Student: What is the target?

Tutor: It is an anti-sigma factor antagonist from Anaerolineae, possibly a single domain of the protein.

Student: And where is the site? The binder is an 81-residue minibinder, and these are the sequences.

Target: MSLEINPTEQIIKIAAISLKGRLDAFEAPALRKTCDEYIANGFDHFVFDLTDVAMIDSAGLAVLVSVLKRARQKNGDVRLVWPREEAASRILKLTKFDQVFVSIEKSEIVPKGF

Starting design: ERRRADERFAAFLRRARRIVRRYLRVLDRLPTMSGDNLDDFDEEFEEIAREIMALIRAASFGSLARRAIDRAFDDVLRDRR

A model of the two together, with the target as the first chain:
């Protein structure tokens, strides 16, 4: 009679990115570059904290969806902290991002200890 | 006068429905764990996202456009069940 013990480790890399101001065509390239770097470094889970985002246009929407697609291809996902500002929140609701992304509370971004 | 407003609403509603339908079809292509056609999806999404944002901007300037967009989403989502 013997006991086989085969331990393994699983590391999940989560990038939590806080955004403030305008996520538009002028700012979207900088966000895309940042996300590209995290993806290249093995991050497959993202949280975008949009609490203080005041405006989002099609370029901003495209970055968020591109990161979601790339994360899912690596068995990860992207979650959003919903914007507080009504204008940005309305855009995300009308574009059905509430059906595409998992929304979390700001308190859920950083896991608390035991 | 009323006829012109009704025709503008109907025309805008038809355009909104077409754009919303295409938008949701592009979103339905979001890859599962096995998909990898990144180049085609990103370009298609940004193109249709520009169209959706144009509709949303139009809704900001008038109640007629807002009603048409809301109805277009309701209609298309109902058709998709």
């Amino acid at each position: 009679m013997s006991l086989e013990i085969n331990p393994t480790e699983q590391i999940i890399k989560i990038a939590a990115i806080s955004l403030k101001g305008r996520l538009d065509a002028f700012e979207a390239p900088a966000l895309r570059k940042t996300c590209d770097e995290y993806i290249a470094n093995g991050f497959d889970h993202f949280v975008f904290d949009l609490t203080d985002v005041a405006m989002i246009d099609s370029a901003g929407l495209a970055v968020l969806v591109s990161v979601l697609k790339r994360a899912r291809q690596k068995n990860g996902d992207v979650r959003l902290v919903w914007p507080r500002e009504e204008a940005a929140s309305r855009i995300l609701k009308l574009t059905k991002f509430d059906q595409v992304f998992v929304s979390i509370e700001k308190s859920e971004i950083v896991p608390k200890g035991f | 006068e009323r006829r012109r407003a009704d025709e503008r609403f109907a025309a805008f509603l038809r355009r909104a429905r077409r754009i919303v339908r295409r938008y949701l079809r592009v979103l339905d292509r979001l890859p599962t764990m096995s998909g990898d056609n990144l180049d085609d999806f990103d370009e298609e999404f940004e193109e249709i996202a520009r169209e959706i944002m144009a509709l949303i901007r139009a809704a900001s300037f008038g109640s007629l456009a807002r009603r048409a967009i809301d109805r277009a989403f309701d209609d298309v989502l109902r058709d998709r069940r």

Tutor: The site is mostly helical. The target presents hydrophobic residues, including Leu61, Ala62, Val65, Ile91, Leu94, Phe97 and Val100, alongside polar ones such as Arg32, Ser58, Ser66, Lys69 and Lys96. The binder meets them with three helices and a loop. All structures and binding changes here come from computation, not measurement.

Student: The first trial changes the binder's Phe45 to Trp. In helix 2, the Phe rests against the target's Leu61, Ala62, Val65 and Phe97. What happens?

Tutor: The variant is a far poorer predicted binder. Trp keeps the first three contacts but not Phe97. The binder's Asp42 trades the target's Lys69 for Arg70, and its Glu46 pairs with the target's Arg32. The double ring may be too bulky to sit here without shifting the helix.

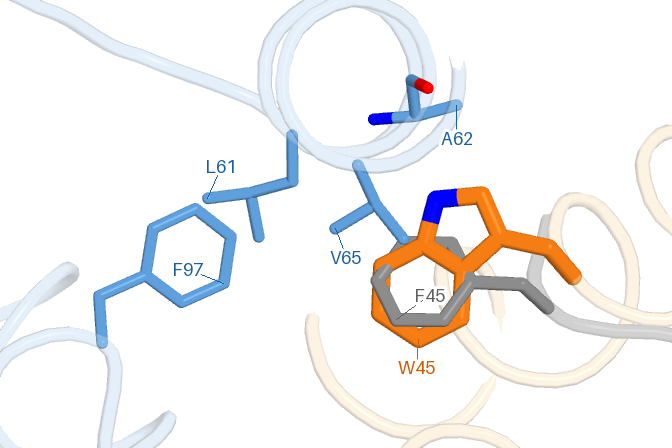
Phe45 to Trp, with the old side chain gray, the new one orange, and the target's Leu61, Ala62, Val65 and Phe97 blue. Here and below, any dashes link polar atoms that lie close in one sampled model; some don't hold up in repeat predictions, and the text doesn't count them.

Student: What about Asp42 to Glu, also in helix 2? The Asp hydrogen-bonds to the target's Ser66 and forms a salt bridge with its Lys69.

Tutor: That is predicted to destabilize the complex. Glu keeps the bond to Ser66 but pairs with the target's Arg32 instead of Lys69, and the binder's Leu38 loses touch with the target's Gln73. The charge is unchanged, so the shorter reach of Asp probably suits this spot better.

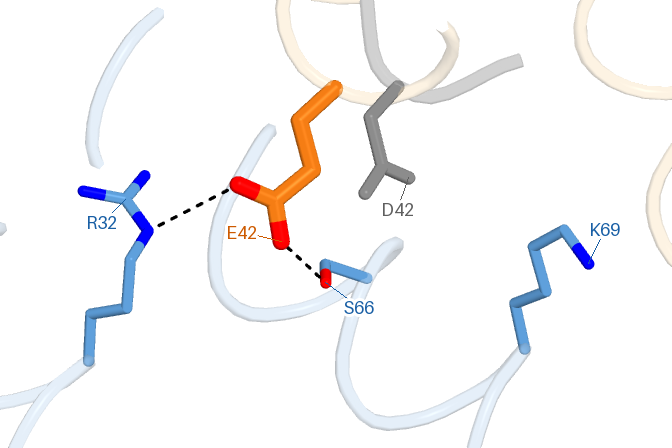
Asp42 to Glu, with the target's Arg32, Ser66 and Lys69.

Student: Ala49, further along that helix, lies against the target's Ser58. How does Ala49 to Leu fare?

Tutor: It gives a much poorer predicted binder. Leu reaches the target's Leu61 and Ala62 as well as Ser58, but the binder's Phe45 loses Leu61 and its Arg50 loses Ser58. The larger side chain seems to gain its contacts by crowding out its neighbors.

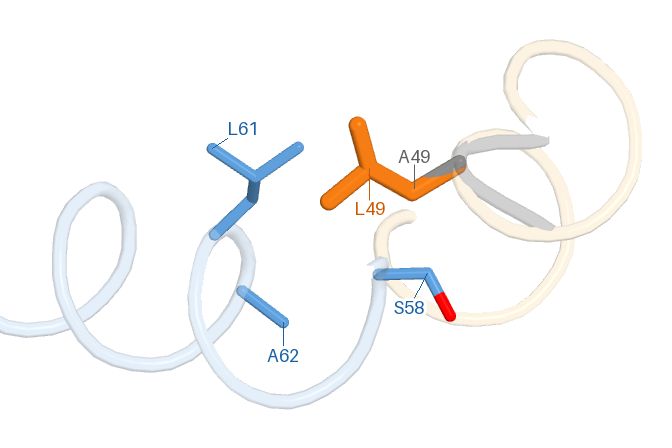
Ala49 to Leu, with the target's Ser58, Leu61 and Ala62.

Student: Suppose we change Phe45 to Lys, replacing the ring that covers the target's Leu61, Ala62, Val65 and Phe97.

Tutor: Strong destabilization of the complex is predicted. No reliable bound arrangement emerges, so there are no new contacts to describe. Burying a charge against hydrophobic residues is costly, and that, along with the missing ring, is the likely cause.

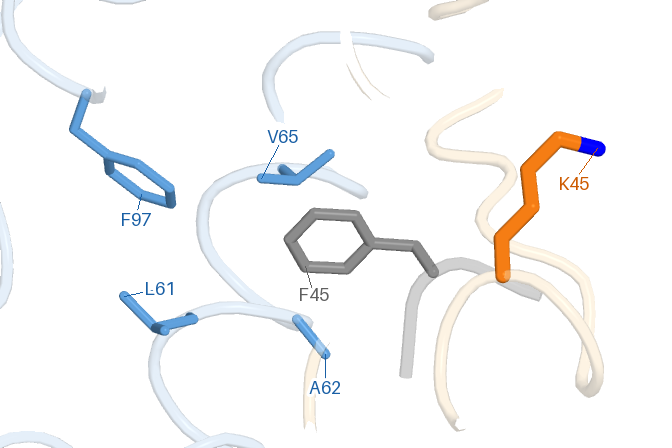
Phe45 to Lys, laid onto the earlier design's pose, with the target's Leu61, Ala62, Val65 and Phe97.

Student: And Arg50 to Met? This helix 2 arginine touches the target's Ser58.

Tutor: Predicted binding is about the same, so the starting design stays. Met also touches Ser58, and the binder's Ile52 picks up the target's Thr95. The contact apparently needs no positive charge.

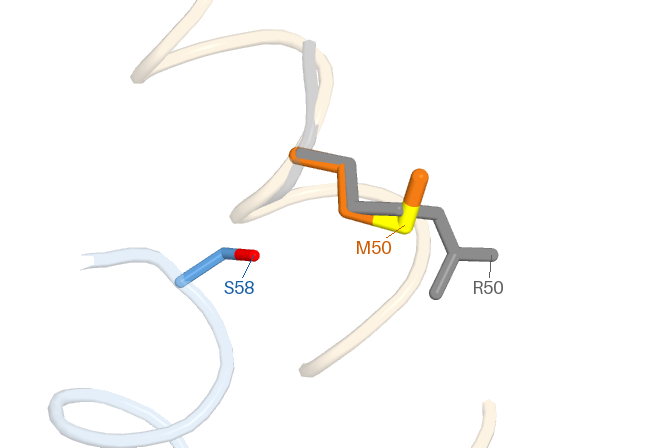
Arg50 to Met, with the target's Ser58.

Student: What does Ala49 to Lys do, where the small methyl group meets the target's Ser58?

Tutor: It is predicted to destabilize the complex severely, and the binder's placement becomes uncertain. Since both Leu and Lys do badly, lack of room is the simplest explanation, with the charge perhaps adding to the cost.

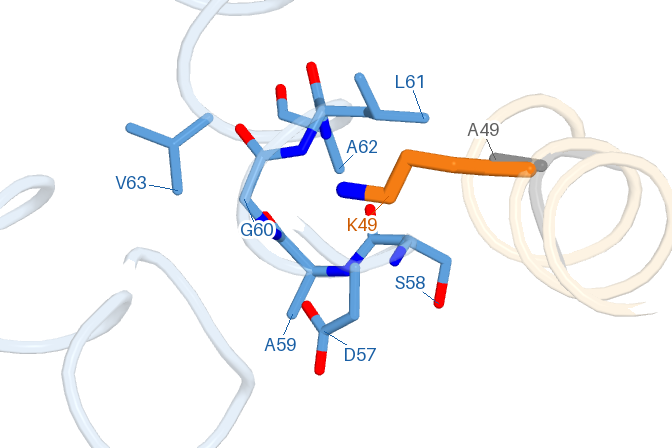
Ala49 to Lys, laid onto the earlier design's pose, with the target's residues from Asp57 to Val63.

Student: Next is the binder's Ile69 to Leu, in helix 3. The Ile has no consistent contact with the target.

Tutor: This one is a better predicted binder and becomes the best design so far, so later trials carry Leu69. The Leu makes no lasting target contact either, leaving the gain unexplained by the interface. Leu generally favors helices more than Ile does, so it might steady the binder's own fold.

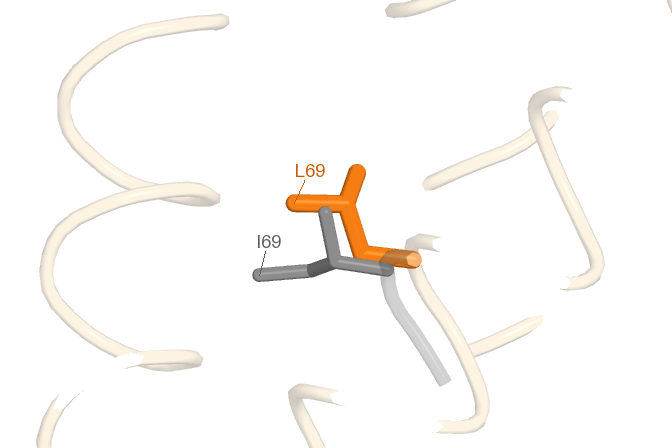
Ile69 to Leu in the binder, with no target residue close enough to draw.

Student: On that design, how about Phe45 to His? That puts a different ring where Phe meets the target's Leu61, Ala62, Val65 and Phe97.

Tutor: The result is a far poorer predicted binder, with no dependable position on the target. His is smaller and more polar than Phe, and probably covers this hydrophobic patch badly.

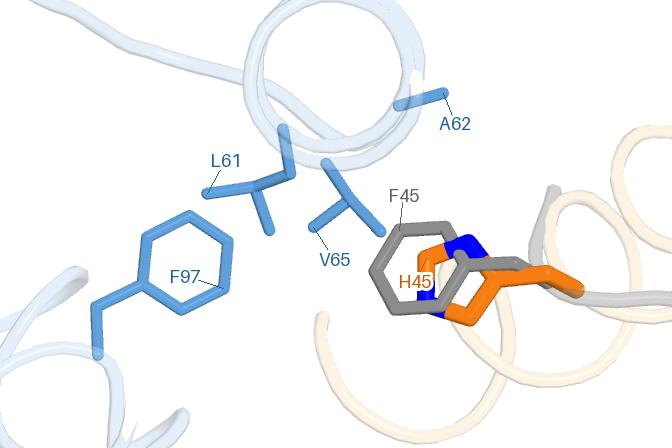
Phe45 to His, laid onto the earlier design's pose, with the target's Leu61, Ala62, Val65 and Phe97.

Student: In the binder's loop, Leu38 touches the target's Lys69 and Gln73, and its backbone hydrogen-bonds to that lysine. What comes of Leu38 to Met?

Tutor: The predicted stability of the complex hardly changes, and Leu stays. Met keeps both interactions with the target's Lys69 but lets go of Gln73, which suggests that this contact contributes little.

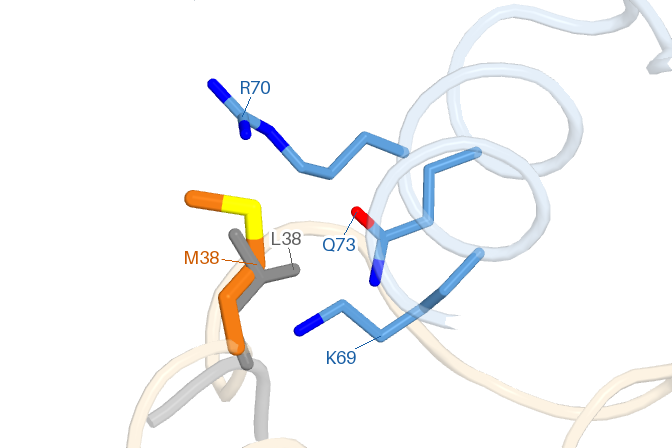
Leu38 to Met, with the target's Lys69, Arg70 and Gln73.

Student: Leu24, in helix 1, only grazes the target's Lys96. What if we change Leu24 to Glu?

Tutor: That makes a poorer predicted binder. Glu remains at the fringe of Lys96 and forms no salt bridge with it. New bridges do appear elsewhere, from the binder's Asp39 and Asp42 to the target's Arg70 and from Asp42 to the target's Arg32. The contacts don't explain the decline, though Leu may help pack the binder itself.

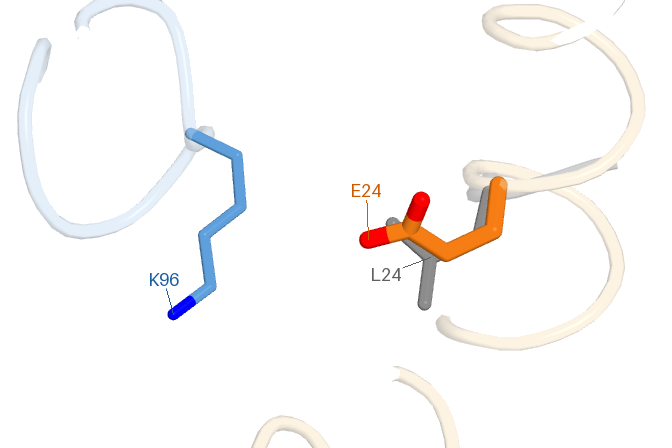
Leu24 to Glu, with the target's Lys96.

Student: And Leu24 to Phe, at the same glancing contact with the target's Lys96?

Tutor: It is neither a better nor a poorer predicted binder to any clear degree, and it isn't kept. The ring does settle against Lys96, but the binder's Leu30 loses the target's Val65. The two changes may cancel.

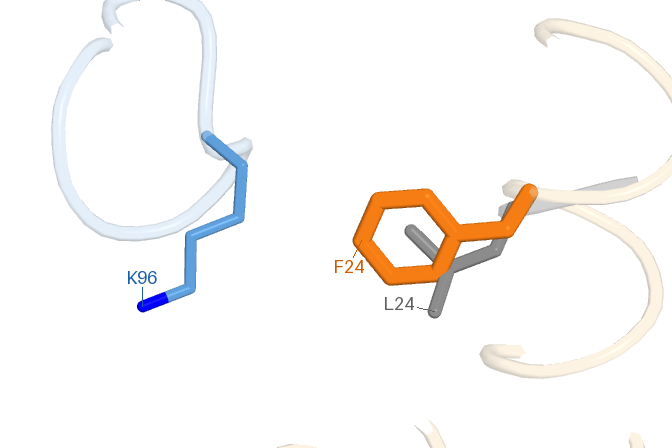
Leu24 to Phe, with the target's Lys96.

Student: What happens with Phe45 to Ser, over the target's Leu61, Ala62, Val65 and Phe97?

Tutor: The complex is predicted to be greatly destabilized, and no convincing binding mode is found. A small, polar serine presumably leaves bare most of the surface that Phe covers.

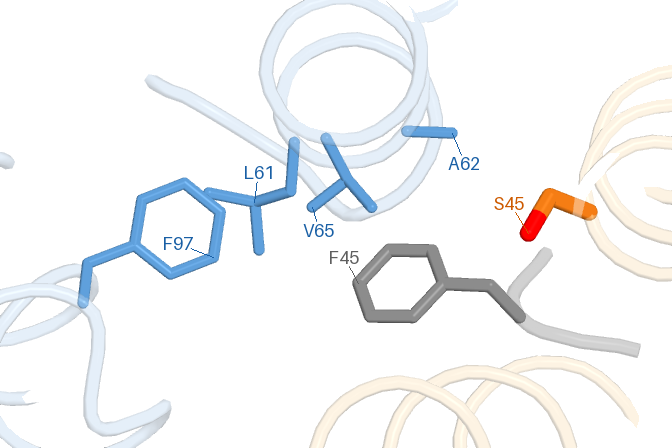
Phe45 to Ser, with the target's Leu61, Ala62, Val65 and Phe97.

Student: The binder's Leu77, in helix 3, makes no regular contact with the target. How does Leu77 to Asn compare?

Tutor: Predicted binding is essentially level, so Leu remains. Asn makes no regular contact either. The binder's Glu46 gains a salt bridge to the target's Arg32, while the backbone of its Leu38 loses the bond to the target's Lys69. Position 77 seems to matter little to the interface.

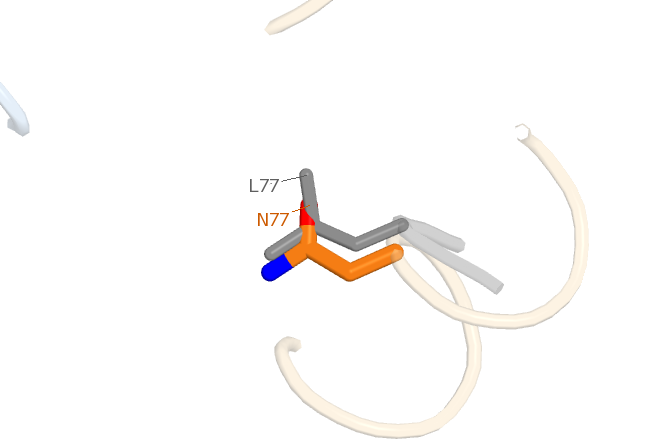
Leu77 to Asn, with no target residue near enough to show.

Student: Leu27, in helix 1, leans on the target's Val100. What about Leu27 to Lys?

Tutor: We get a much poorer predicted binder. Lys still reaches Val100 and also touches the target's Lys96. A positive charge next to a hydrophobic valine and another lysine is probably unfavorable on both counts.

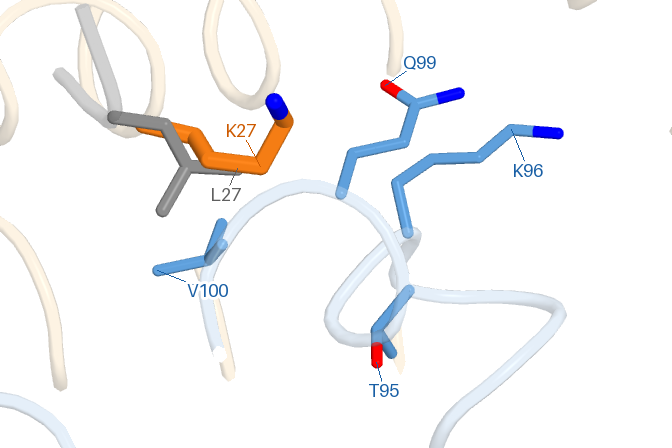
Leu27 to Lys, with the target's Thr95, Lys96, Gln99 and Val100.

Student: Then Leu27 to Ala, shortening the side chain that meets the target's Val100?

Tutor: This too is predicted to destabilize the complex sharply, and the binder cannot be placed with any certainty. Taken with Lys, it suggests that the position needs both size and hydrophobic character, whether to meet the target or to support the binder's fold.

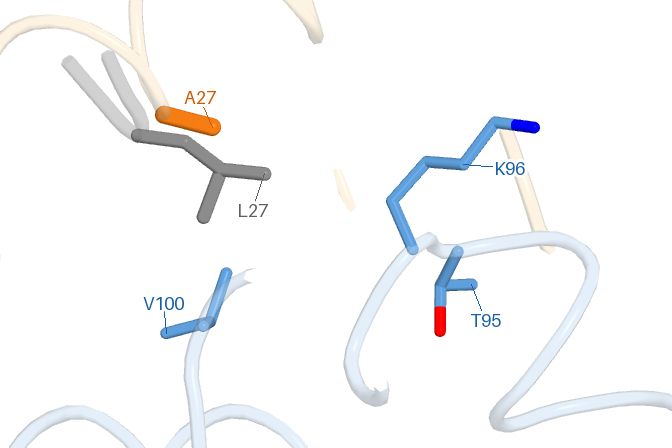
Leu27 to Ala, with the target's Thr95, Lys96 and Val100.

Student: What of Phe45 to Tyr? It adds a hydroxyl to the ring lying on the target's Leu61, Ala62, Val65 and Phe97.

Tutor: The substitution is predicted to stabilize the complex, so the best design so far now has Tyr45 and Leu69. Tyr holds Leu61, Ala62 and Val65 but not Phe97. The binder's Glu46 pairs with the target's Arg32, and the backbone bond from its Leu38 to the target's Lys69 goes.

Trp also loses Phe97 and gains that salt bridge, so neither change explains the outcome alone. A six-membered aromatic ring seems to be the shape that fits, but the contacts don't reveal what the hydroxyl adds.

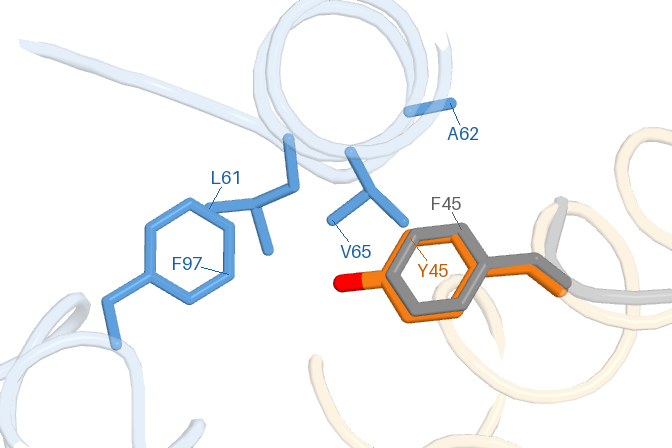
Phe45 to Tyr, with the target's Leu61, Ala62, Val65 and Phe97.

Student: In this design, the loop's Leu38 just rests against the target's Lys69. What does Leu38 to Pro do?

Tutor: There is little change in predicted binding, and Pro isn't adopted. It has no persistent target contact, and the bridge from the binder's Glu46 to the target's Arg32 disappears. As with Met, the side chain here appears to matter little, and that bridge looks dispensable too.

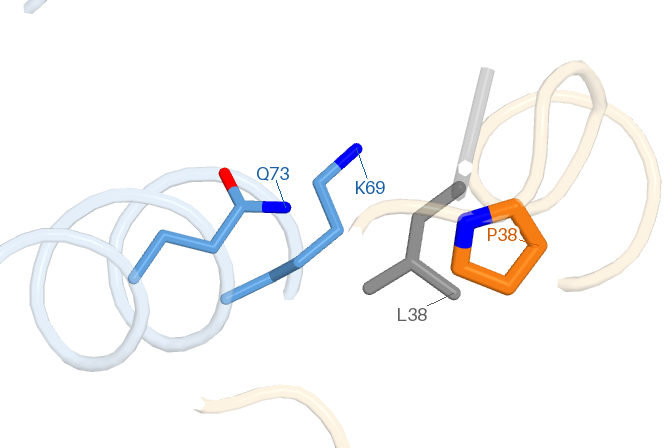
Leu38 to Pro, with the target's Lys69 and Gln73.

Student: Leu27 now only brushes the target's Thr95, Lys96 and Val100. How does Leu27 to Met turn out?

Tutor: It is a comparable predicted binder, so Leu stays. Met packs against the target's Phe97 and Val100, and the binder's Leu30 also reaches Val100. The backbones of the binder's Arg29 and Ser34 hydrogen-bond to the target's Lys69 and Gln73, respectively, while its Asp42 loses the bridge to Lys69. Met probably supplies the hydrophobic bulk that Lys and Ala don't, though the added contacts bring no net gain.

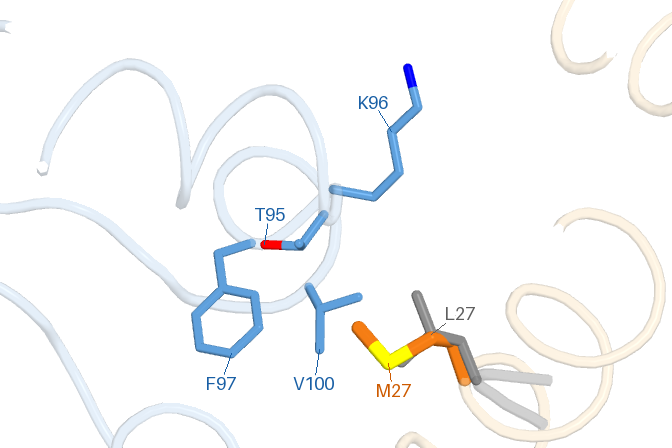
Leu27 to Met, with the target's Thr95, Lys96, Phe97 and Val100.

Student: And Leu24 to Phe with Tyr45 in place? The Leu still makes only slight contact with the target's Lys96.

Tutor: This time it is predicted to destabilize the complex. Phe again lies against Lys96, and the target's Arg32 switches partners from the binder's Glu46 to its Asp42. That doesn't clearly account for the decline, but a substitution that is neutral in one design can evidently be costly in a close relative.

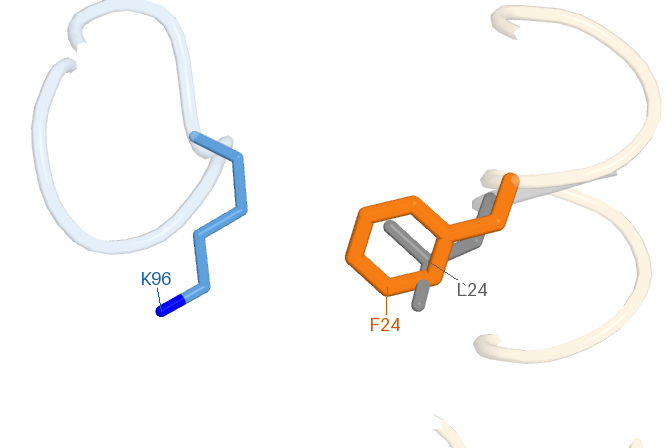
Leu24 to Phe in the Tyr45 design, with the target's Lys96.

Student: Which design is best overall?

Tutor: The one combining Ile69 to Leu with Phe45 to Tyr. It is a far better predicted binder than the starting design, and its interface is modelled with confidence.

Final design: ERRRADERFAAFLRRARRIVRRYLRVLDRLPTMSGDNLDDFDEEYEEIAREIMALIRAASFGSLARRALDRAFDDVLRDRR

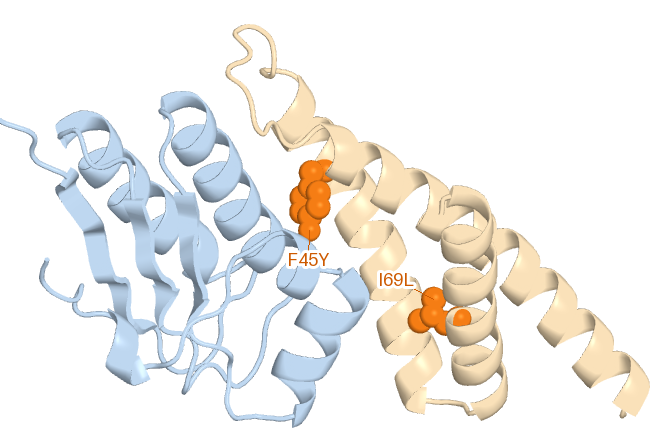
The whole final complex, with the target pale blue, the binder pale orange, and the side chains that differ from the start as orange spheres.

Student: So what does this target want from a binder?

Tutor: The predictions favor a closely fitted helix 2. Position 45 wants a six-membered aromatic ring over the target's Leu61, Ala62 and Val65, with Tyr ahead of Phe. Position 49 wants a small residue such as Ala against the target's Ser58, and position 42 prefers Asp to Glu beside the target's Ser66 and Lys69. Position 27, near the target's Val100, needs a sizable hydrophobic side chain, Leu or Met. Leu is also the best residue tried at 24 and 69, despite little or no target contact.

The binder's Tyr23, Leu30, Phe41, Glu46, Met53, Ile56 and Phe73 also contribute contacts to the modelled interface, but their preferences are untested. Positions 38, 50 and 77 tolerate the substitutions tried.

The predictions argue against Trp, His, Lys or Ser at 45, long side chains at 49, Lys or Ala at 27, and Glu at 24, or Phe there alongside Tyr45. They favor matching the size and character of each side chain to its spot over simply adding contacts or salt bridges.